# Reshaping an antibody against a Monilinia SUI1 domain-containing protein

A lysine near the end of a helix marks this site on the SUI1 domain-containing protein from Monilinia. It offers an antibody a positive charge, a long hydrocarbon stem and an accessible backbone. All structures and binding effects here are computational predictions, with no experimental measurement behind them.

Target sequence: MLPPIKMEQVENLKTVDPFADAGDVDLKSTNKIHIRSQQVSGPTKRDKEGNVKPRLVTTISGLPDRFDKKKILQFIKKKLACAGTIINDETWGEVIQLQGDLREEVQDFVSDRNGLELSRDLIVLH

Starting antibody Fv: VH: EVQLVESGGGLVQPGGSLRLSCAASGFTFSSYTMHWVRQAPGKGLEWVASIYVSSGETYYADSVKGRFTISADTSKNTAYLQMNSLRAEDTAVYYCARVDEDLPGAIDYWGQGTLVTVSS VL: DIQMTQSPSSLSASVGDRVTITCRASQSTFIAVAWYQQKPGKAPKLLIYSTTTLDSGVPSRFSGSRSGTDFTLTISSLQPEDFATYYCQQNDFGVWTFGQGTKVEIK

Predicted complex (target, then binder):
């Protein structure tokens, strides 16, 4: 039986923009929230026509330190019925990682009145 | 070729029980969430229950909580819906459906359905 | 729970017409919508997921969009095989909700 996708399998992929942290020390001008979809390793998946389909994760980096990433992760997991974990990155610190391509849902959460209420101007979708 | 084949439908009296089966083939069963969605004659679609095959986590519509149980057997690539305390309003075609865990918001394949009729 | 109010409940159209079907979510929230087509006596088929993305094999005349809490399915030039019932769907906290359906009929 093929195992489910687990978050530790995705730790082998770099998900962080290596230049965002190093290139700008003005914290107000560099306080961007990065939402990224990335392919990860895992068992081969196929669509309904039999074509090979990549396994994907969504990462959220750059959230202000005032936000509790663990509580945000637990909320998103319940709201979207998805798997997820916190990974630690040398550049971004704690990064929220979700199974699947959930970039639009995360953007809406970050900017929504019932979510984090951050300006869409702070969000970079990759 | 992806297939979802439902079975176990039939005529049952109110208060009775019935077990539906959904035999899956042509894909990695444990990479999907399995769902039951029903459609009463001439009516719209109503979600009933789901199970994450990999974790065993389940979800139910309020209308069926405590009466229906969804389960999956990975050795047989089969999902089940145990329906107890059946009522007339449970009469419907029951579709088995799958959801890619990487695209959790949409059912990408539906079976052809099995009819359950709850009548005295 | 989020309710999806689908409109219209039915419409009549001719081949070649532009058809628009709308689902309104009961709350402003961060949801995505899927759209399904169902022909009489058949199981539904996925058309669109994540609000705007066409499923594989779905003709490009289908499109999905969002404005606030309004989600729209558009068929740019209706074809004979498009006469069917269409459903929107969302999920929230593991609970799945369908719109009531829109029957597209031959005028």
């Amino acid at each position: 039986m093929l195992p489910p996708i687990k978050m530790e399998q995705v730790e082998n992929l770099k998900t962080v923009d290596p230049f965002a942290d190093a290139g700008d020390v003005d914290l107000k001008s560099t306080n961007k929230i990065h939402i990224r979809s990335q392919q990860v390793s895992g068992p081969t998946k196929r669509d309904k026509e039999g074509n090979v389909k990549p396994r994907l994760v969504t990462t959220i980096s750059g959230l202000p330190d005032r936000f509790d990433k663990k509580k945000i992760l637990q909320f998103i997991k319940k709201k979207l019925a998805c798997a997820g974990t916190i990974i630690n990155d040398e550049t971004w610190g704690e990064v929220i990682q979700l199974q699947g391509d959930l970039r639009e849902e995360v953007q809406d959460f970050v900017s929504d009145r019932n979510g984090l209420e951050l300006s869409r101007d702070l969000i970079v979708l990759h | 070729e992806v297939q979802l084949v439902e079975s176990g439908g039939g005529l049952v009296q109110p208060g009775g029980s019935l077990r539906l089966s959904c035999a899956a083939s042509g894909f990695t069963f444990s990479s999907y969430t399995m769902h039951w969605v029903r459609q009463a004659p001439g009516k719209g679609l109503e979600w009933v229950a789901s199970i994450y095959v990999s974790s065993g986590e389940t979800y139910y519509a309020d209308s069926v909580k405590g009466r229906f149980t969804i389960s999956a057997d990975t050795s047989k690539n089969t999902a089940y819906l145990q329906m107890n305390s059946l009522r007339a309003e449970d009469t419907a075609v029951y579709y088995c459906a799958r959801v890619d865990e990487d695209l959790p918001g949409a059912i990408d394949y539906w079976g052809q359905g099995t009819l359950v009729t709850v009548s005295s | 729970d989020i309710q999806m109010t689908q409109s219209p409940s039915s419409l009549s159209a001719s081949v070649g017409d532009r058809v628009t079907i709308t689902c309104r979510a009961s709350q402003s929230t961060f949801i995505a919508v899927a759209w399904y087509q169902q022909k009489p006596g058949k199981a539904p088929k996925l058309l669109i997921y994540s609000t705007t993305t066409l499923d594989s094999g779905v003709p490009s005349r289908f499109s999905g969009s969002r404005s606030g809490t309004d989600f729209t399915l558009t068929i740019s030039s209706l074809q004979p095989e498009d006469f069917a019932t269409y459903y929107c769907q969302q999920n929230d906290f593991g609970v799945w909700t369908f719109g009531q359906g829109t029957k597209v009929e031959i005028k």

Residues are numbered sequentially along each chain, not by an antibody scheme. The lysine is target Lys79, met at the start by light Phe30, Asp92 and Phe93. Elsewhere, heavy Asp100, heavy Asp102 and light Asp55 pair with lysines in a target loop. Each variant is made from the running best and compared with it.

## Heavy CDR2 and its surroundings

Heavy S30D + S54A replaces two serines that have no lasting contact with the target. Predicted binding is essentially unchanged, and the starting design stays. Neither new residue engages the target, which probably explains the indifference.

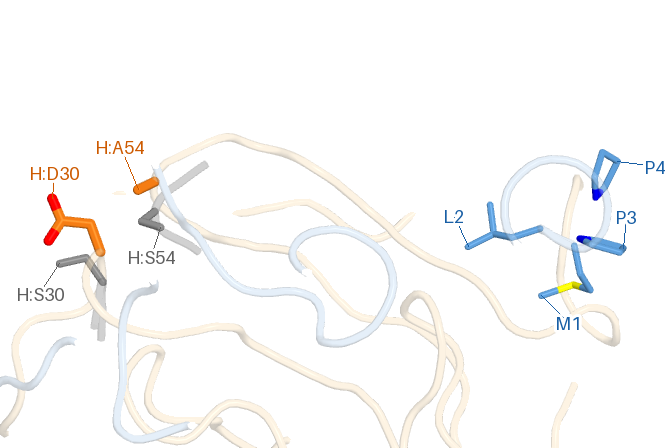
Heavy S30D + S54A with target Met1, Leu2, Pro3 and Pro4; in close-ups, old side chains are gray, new ones orange and target residues blue. Only one of the repeated predictions is pictured each time, with dashes for its possible hydrogen bonds; the text follows the consensus of the predictions, so the two can differ.

The next variant combines heavy S54P + P104Q with light D92F. Heavy Ser54 is free, heavy Pro104 rests on target Leu102, and light Asp92 packs and forms a salt bridge with target Lys79. The result is a predicted loss, and it is set aside. The complex cannot be placed reliably, so its contacts are unknown. Removing the charge or moving prolines, which constrain loops, could be responsible.

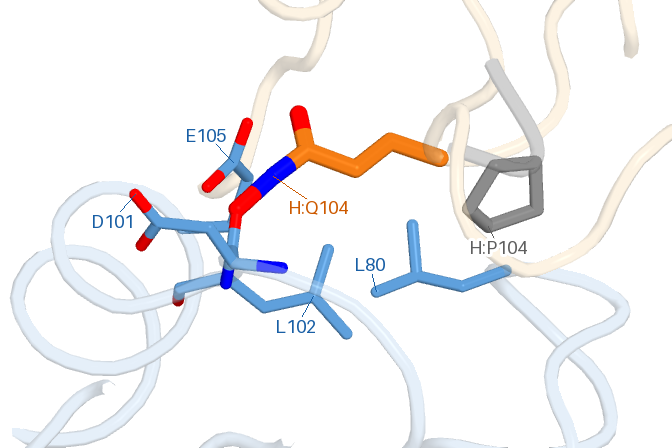
Heavy P104Q with target Leu80, Asp101, Leu102 and Glu105.

Heavy Y52K exchanges a ring lying against target Ala81 for a flexible, charged chain. This is a better predicted binder and becomes the running best. Yet the lysine only grazes target Ala83, and light Asp92 stops packing on target Lys79, so these contacts do not explain the gain. In later models, heavy Lys52 hydrogen-bonds to the backbone of target Ala81.

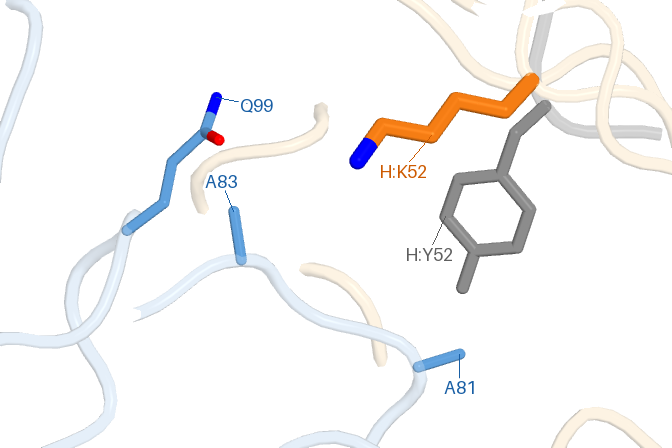
Heavy Y52K with target Ala81, Ala83 and Gln99.

## The helical patch and the rim

Light F30L + A32I + T52S alters CDR1 and CDR2. Light Phe30 spreads over target Phe75, Lys79, Asp108, Phe109, Asp112 and Asn114; light Ala32 meets target Glu105, and light Thr52 brushes target Glu104. Together the mutations give a predicted gain and are carried forward.

Light Leu30 keeps target Phe75, Lys79 and Phe109, trading the polar neighbors for Ile76 and Leu80. Light Ile32 adds target Leu80, light Ser52 still only brushes Glu104, and light Thr29 gains a backbone hydrogen bond to Lys79. Branched aliphatic side chains seem to suit this hydrophobic patch, though no mutation is tested alone.

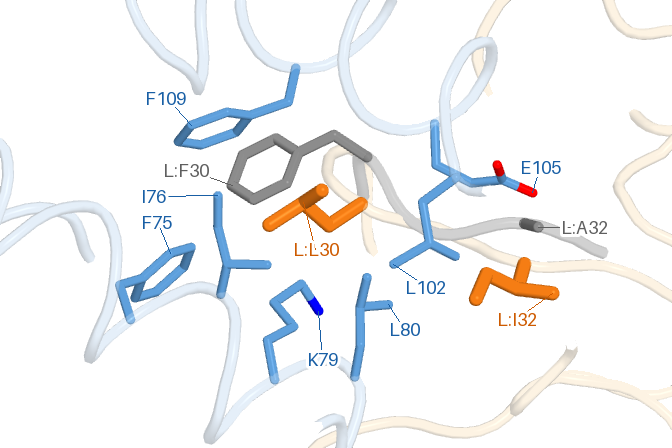
Light F30L + A32I with target Phe75, Ile76, Lys79, Leu80, Leu102, Glu105 and Phe109.

Heavy T28Y + light S52N enlarges two residues that skim target Thr44 and Glu104, respectively. Predicted binding improves, making this the running best. Heavy Tyr28 lies against target Pro43, a common pairing of rings, and light Asn52 hydrogen-bonds to target Glu104. Heavy Asp108 gains a backbone hydrogen bond to target Lys48, while light Ser56 and Asp92 pack on target Glu49 and Lys79. Longer reach at either edge may help.

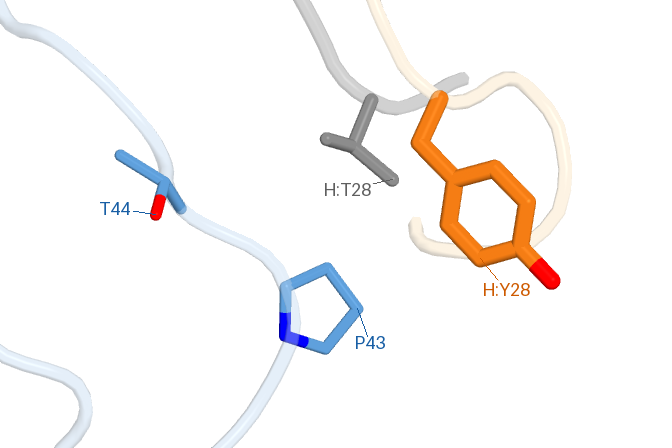
Heavy T28Y with target Pro43 and Thr44.

Light F93I replaces a CDR3 ring that packs on target Lys78 and Lys79, its backbone bonded to that of Lys79. The prediction is about level, so phenylalanine stays. Isoleucine preserves these contacts, although light Thr29 loses its bond to target Lys79. Covering the lysine stems apparently does not require an aromatic ring.

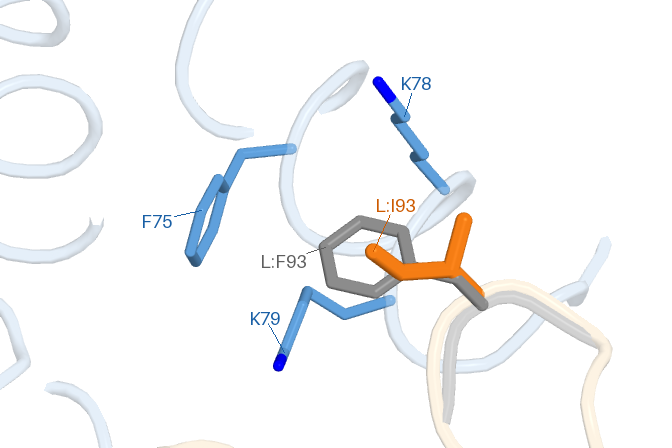
Light F93I with target Phe75, Lys78 and Lys79.

Heavy S54G + E101D + L103A shortens three side chains. Heavy Ser54 has no steady partner, while Glu101 and Leu103 lie just within reach of target Gln99 and Lys53. A predicted gain follows, and all three are kept. Heavy Gly54 and Ala103 make no stable contact, and Asp101 still grazes target Gln99. The contacts offer no explanation; an effect on loop shape is possible.

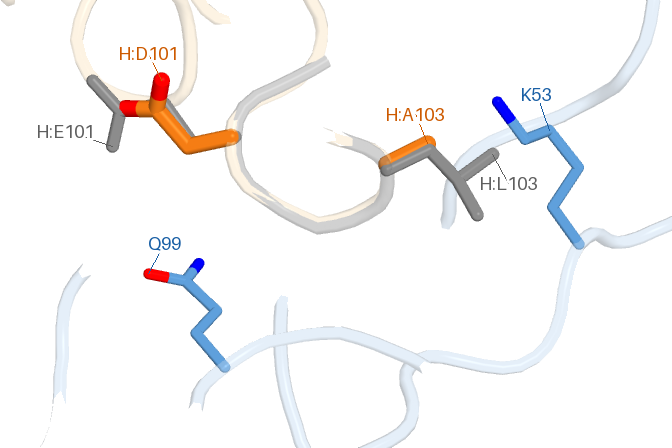
Heavy E101D + L103A with target Lys53 and Gln99.

## Light CDR3 and the lysine-rich loop

Heavy Y32D joins light S56G + N91W. Heavy Tyr32 packs on target Lys45; light Ser56 rests on target Asp47 and Glu49, hydrogen-bonding to the latter; light Asn91 bonds to the backbone of target Leu80. The predicted loss is large, and the variant is dropped.

Heavy Asp32 finds no partner, and light Gly56 makes only glancing contact. Light Trp91 packs on target Leu80 and Ala81, but the Leu80 bond is gone, as are those from heavy Lys52 and light Thr29. New packing, and a salt bridge from heavy Asp101 to target Lys45, apparently cannot compensate.

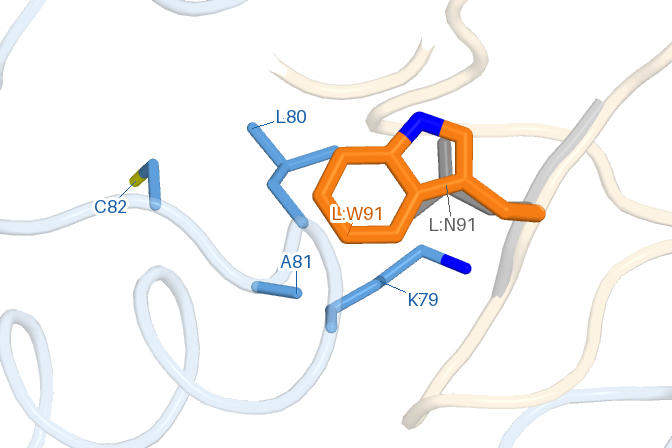
Light N91W with target Lys79, Leu80, Ala81 and Cys82.

Light G94P stiffens a position that skims target Lys78, Lys79 and Ala81. It is a poorer predicted binder, so glycine remains. The proline has no steady contact, and the antibody shifts. Heavy Pro104 and light Asn91 gain packing around target Ala81, but the heavy Lys52 and light Thr29 bonds break, along with the salt bridge from light Arg66 to target Asp108. The loop may need a backbone shape that proline cannot adopt.

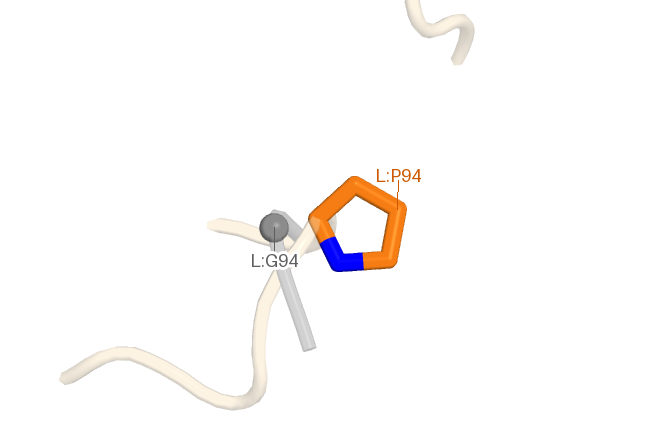
Light G94P, with the old binder laid onto the new pose and no target residue near enough to draw.

In heavy Y28L + light Q27Y + D55Y, the outgoing heavy Tyr28 sits on target Pro43, light Gln27 is free, and light Asp55 packs and pairs its charge with target Lys48. This is a much poorer predicted binder and is discarded. Heavy Leu28 still meets Pro43, and light Tyr27 reaches target Asn114. Light Tyr55 packs on Lys48 without a salt bridge, and heavy Asp108 trades its bond there for a bridge to target Lys53. Leaving Lys48 without these polar partners is a plausible cost.

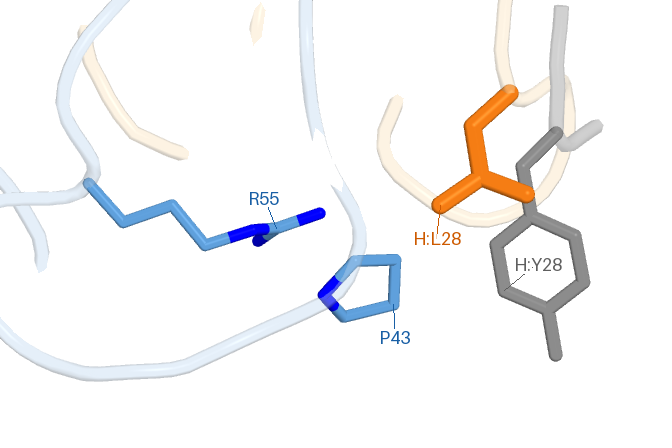
Heavy Y28L with target Pro43 and Arg55.

Heavy D102G removes a CDR3 carboxylate that bridges target Lys45 and Arg55 and hydrogen-bonds to Gln99. The outcome is a predicted loss, and aspartate is retained. Glycine only brushes target Lys45, Gln99 and Gly100, while heavy Tyr28 slips off target Pro43. As a single mutation, this is good evidence that the basic cluster favors an acid here, though added flexibility may also contribute.

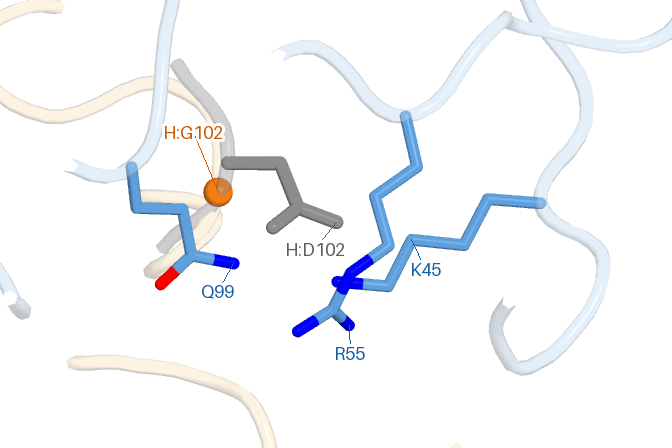
Heavy D102G with target Lys45, Arg55 and Gln99.

## Around target Lys79

Light T29V + L30G + F93L changes residues that all meet target Lys79. Light Thr29 also touches target Phe109, Leu30 fills the hydrophobic patch, and Phe93 covers target Phe75 and Lys78. A large predicted loss leaves the running best in place. Light Val29 disengages, Gly30 merely grazes target Asp108, and Leu93 keeps only target Lys78. The backbone bonds to target Lys79 and Leu80 vanish. Since isoleucine is tolerated at light 93, the emptied patch is a likelier cause than the missing ring.

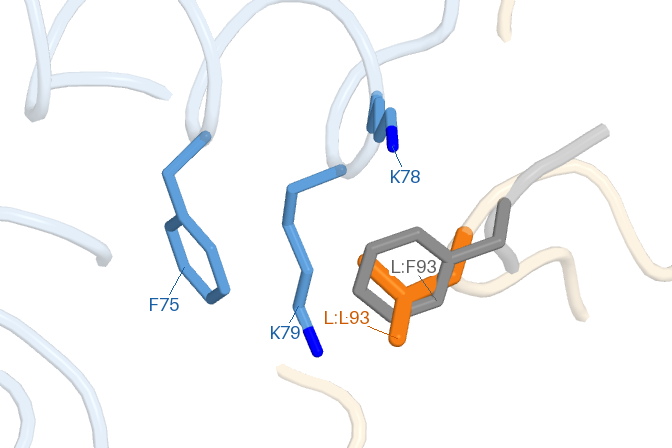
Light F93L with target Phe75, Lys78 and Lys79.

Heavy Y28T + light L30F + N91H restores two starting residues and swaps an amide for a ring. The outgoing side chains contact target Pro43, the hydrophobic patch and the Leu80 backbone, respectively. Predicted binding falls, and nothing is kept. Light His91 preserves the bond, but heavy Thr28 hardly reaches Pro43. Light Phe30 gives up target Ile76 and meets Glu105 and Asp108, while light Thr29 loses its Lys79 bond. This agrees with the earlier gains without separating their causes.

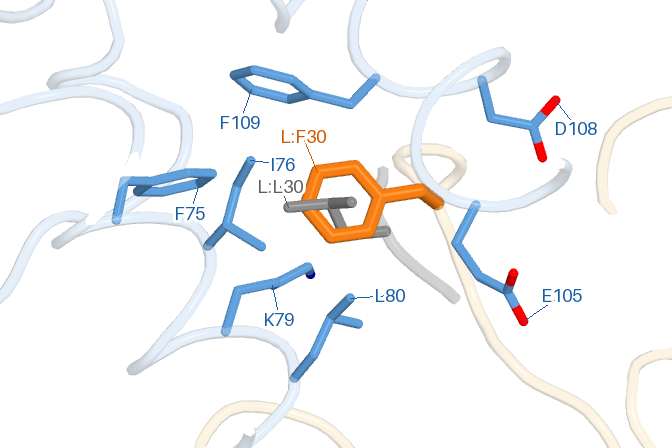
Light L30F with target Phe75, Ile76, Lys79, Leu80, Glu105, Asp108 and Phe109.

## Light CDR2 and heavy CDR3

Light S56P removes the hydroxyl from a residue that hydrogen-bonds to target Glu49 and packs on it and Asp47. There is no clear predicted change, so serine stays. Proline keeps the packing without the bond, and light Asn91 also loses its bond to target Leu80. Neither bond seems indispensable in this setting.

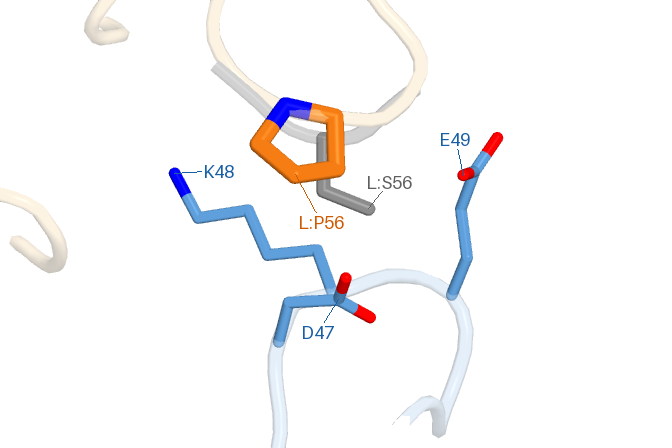
Light S56P with target Asp47, Lys48 and Glu49.

Heavy D102Q + P104S comes with light Q27E. Heavy Asp102 engages target Lys45, Arg55 and Gln99, heavy Pro104 skims Gln99 and Leu102, and light Gln27 is free. The variant is a far poorer predicted binder and is not adopted. Heavy Gln102 only grazes target Ala83 and Gln99, and the other new residues find no partner. The antibody shifts, detaching heavy Tyr28, Tyr32 and Lys52 from their contacts. As with glycine, the missing charge at heavy 102 probably contributes, perhaps compounded by a looser loop.

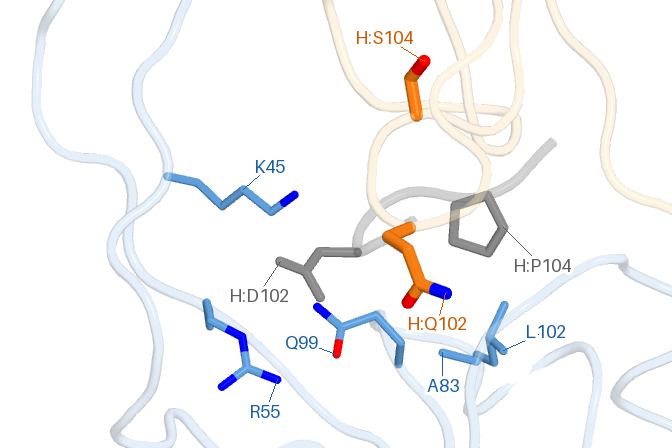
Heavy D102Q + P104S with target Lys45, Arg55, Ala83, Gln99 and Leu102.

Heavy F29I + Y32L + D101E replaces a ring with no steady target contact, a ring on target Lys45 and an acid close to target Gln99. It brings a large predicted loss and is set aside. Heavy Glu101 gains a salt bridge to Lys45 and a backbone bond to Gln99, but Ile29 and Leu32 engage nothing. Heavy Tyr28 leaves target Pro43, Lys52 loses its bond, and Asp100 stops packing on Lys45. Losing the tyrosine, or disturbing CDR1 from within, may outweigh the new bridge.

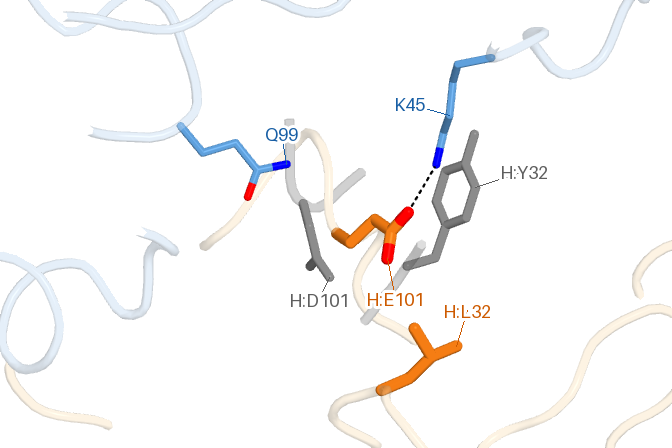
Heavy D101E + Y32L with target Lys45 and Gln99.

In heavy S31D + D100F + P104H, Ser31 starts at the fringe of target Lys45, Asp100 bridges target Lys45 and Lys53, and Pro104 brushes target Gln99 and Leu102. Predicted binding drops sharply, and the running best stands. Heavy His104 bonds to the Gln99 backbone and packs on Leu102, but Asp31 is unengaged and Phe100 scarcely reaches Lys53. The pose moves, drawing light CDR1 toward target Asp112 and breaking contacts of heavy Tyr28, Tyr32 and Lys52. A neutral ring probably cannot replace the charge pairing.

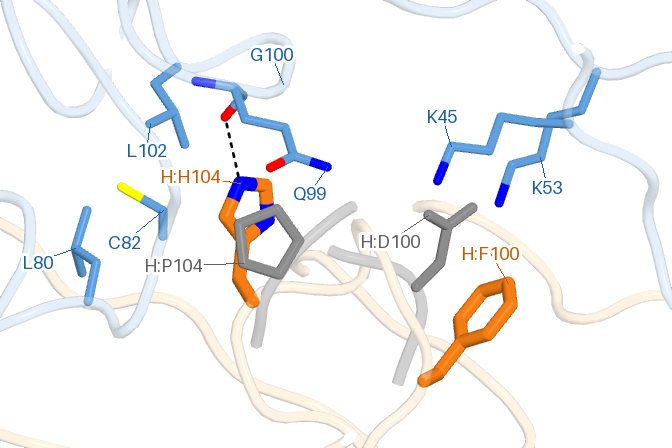
Heavy P104H + D100F with target Lys45, Lys53, Leu80, Cys82, Gln99, Gly100 and Leu102.

## What the target wants

The best design overall carries heavy T28Y + Y52K + S54G + E101D + L103A and light F30L + A32I + T52N. It is a far better predicted binder than the start, with a confidently modelled interface.

Final antibody Fv: VH: EVQLVESGGGLVQPGGSLRLSCAASGFYFSSYTMHWVRQAPGKGLEWVASIKVGSGETYYADSVKGRFTISADTSKNTAYLQMNSLRAEDTAVYYCARVDDDAPGAIDYWGQGTLVTVSS VL: DIQMTQSPSSLSASVGDRVTITCRASQSTLIIVAWYQQKPGKAPKLLIYSTNTLDSGVPSRFSGSRSGTDFTLTISSLQPEDFATYYCQQNDFGVWTFGQGTKVEIK

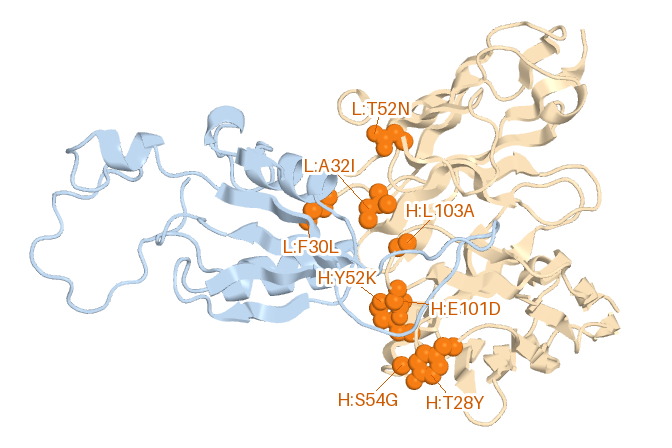
The whole final complex, with the target pale blue, the binder pale orange and side chains that differ from the start as orange spheres.

The predictions favor branched hydrophobic residues at light 30 and 32, against the patch of target Phe75, Ile76, Leu80 and Phe109. Around target Lys78 and Lys79, they favor phenylalanine or isoleucine at light 93, aspartate at light 92 and glycine at light 94.

For the basic surface, they favor acids: heavy Asp100 and Asp102 facing target Lys45, Lys53 and Arg55, and light Asp55 facing target Lys48. Tyrosines at heavy 28 and 32 cover target Pro43 and Lys45, and lysine is preferred to tyrosine at heavy 52, beside target Ala81.

The changes to avoid are neutralizing those acids, stripping the side chain from light 30 and putting proline at light 94. The evidence is firmest for the single mutations at heavy 52, heavy 102, light 93 and light 94. Throughout, a new contact seldom brings a predicted gain when established ones are lost to make it.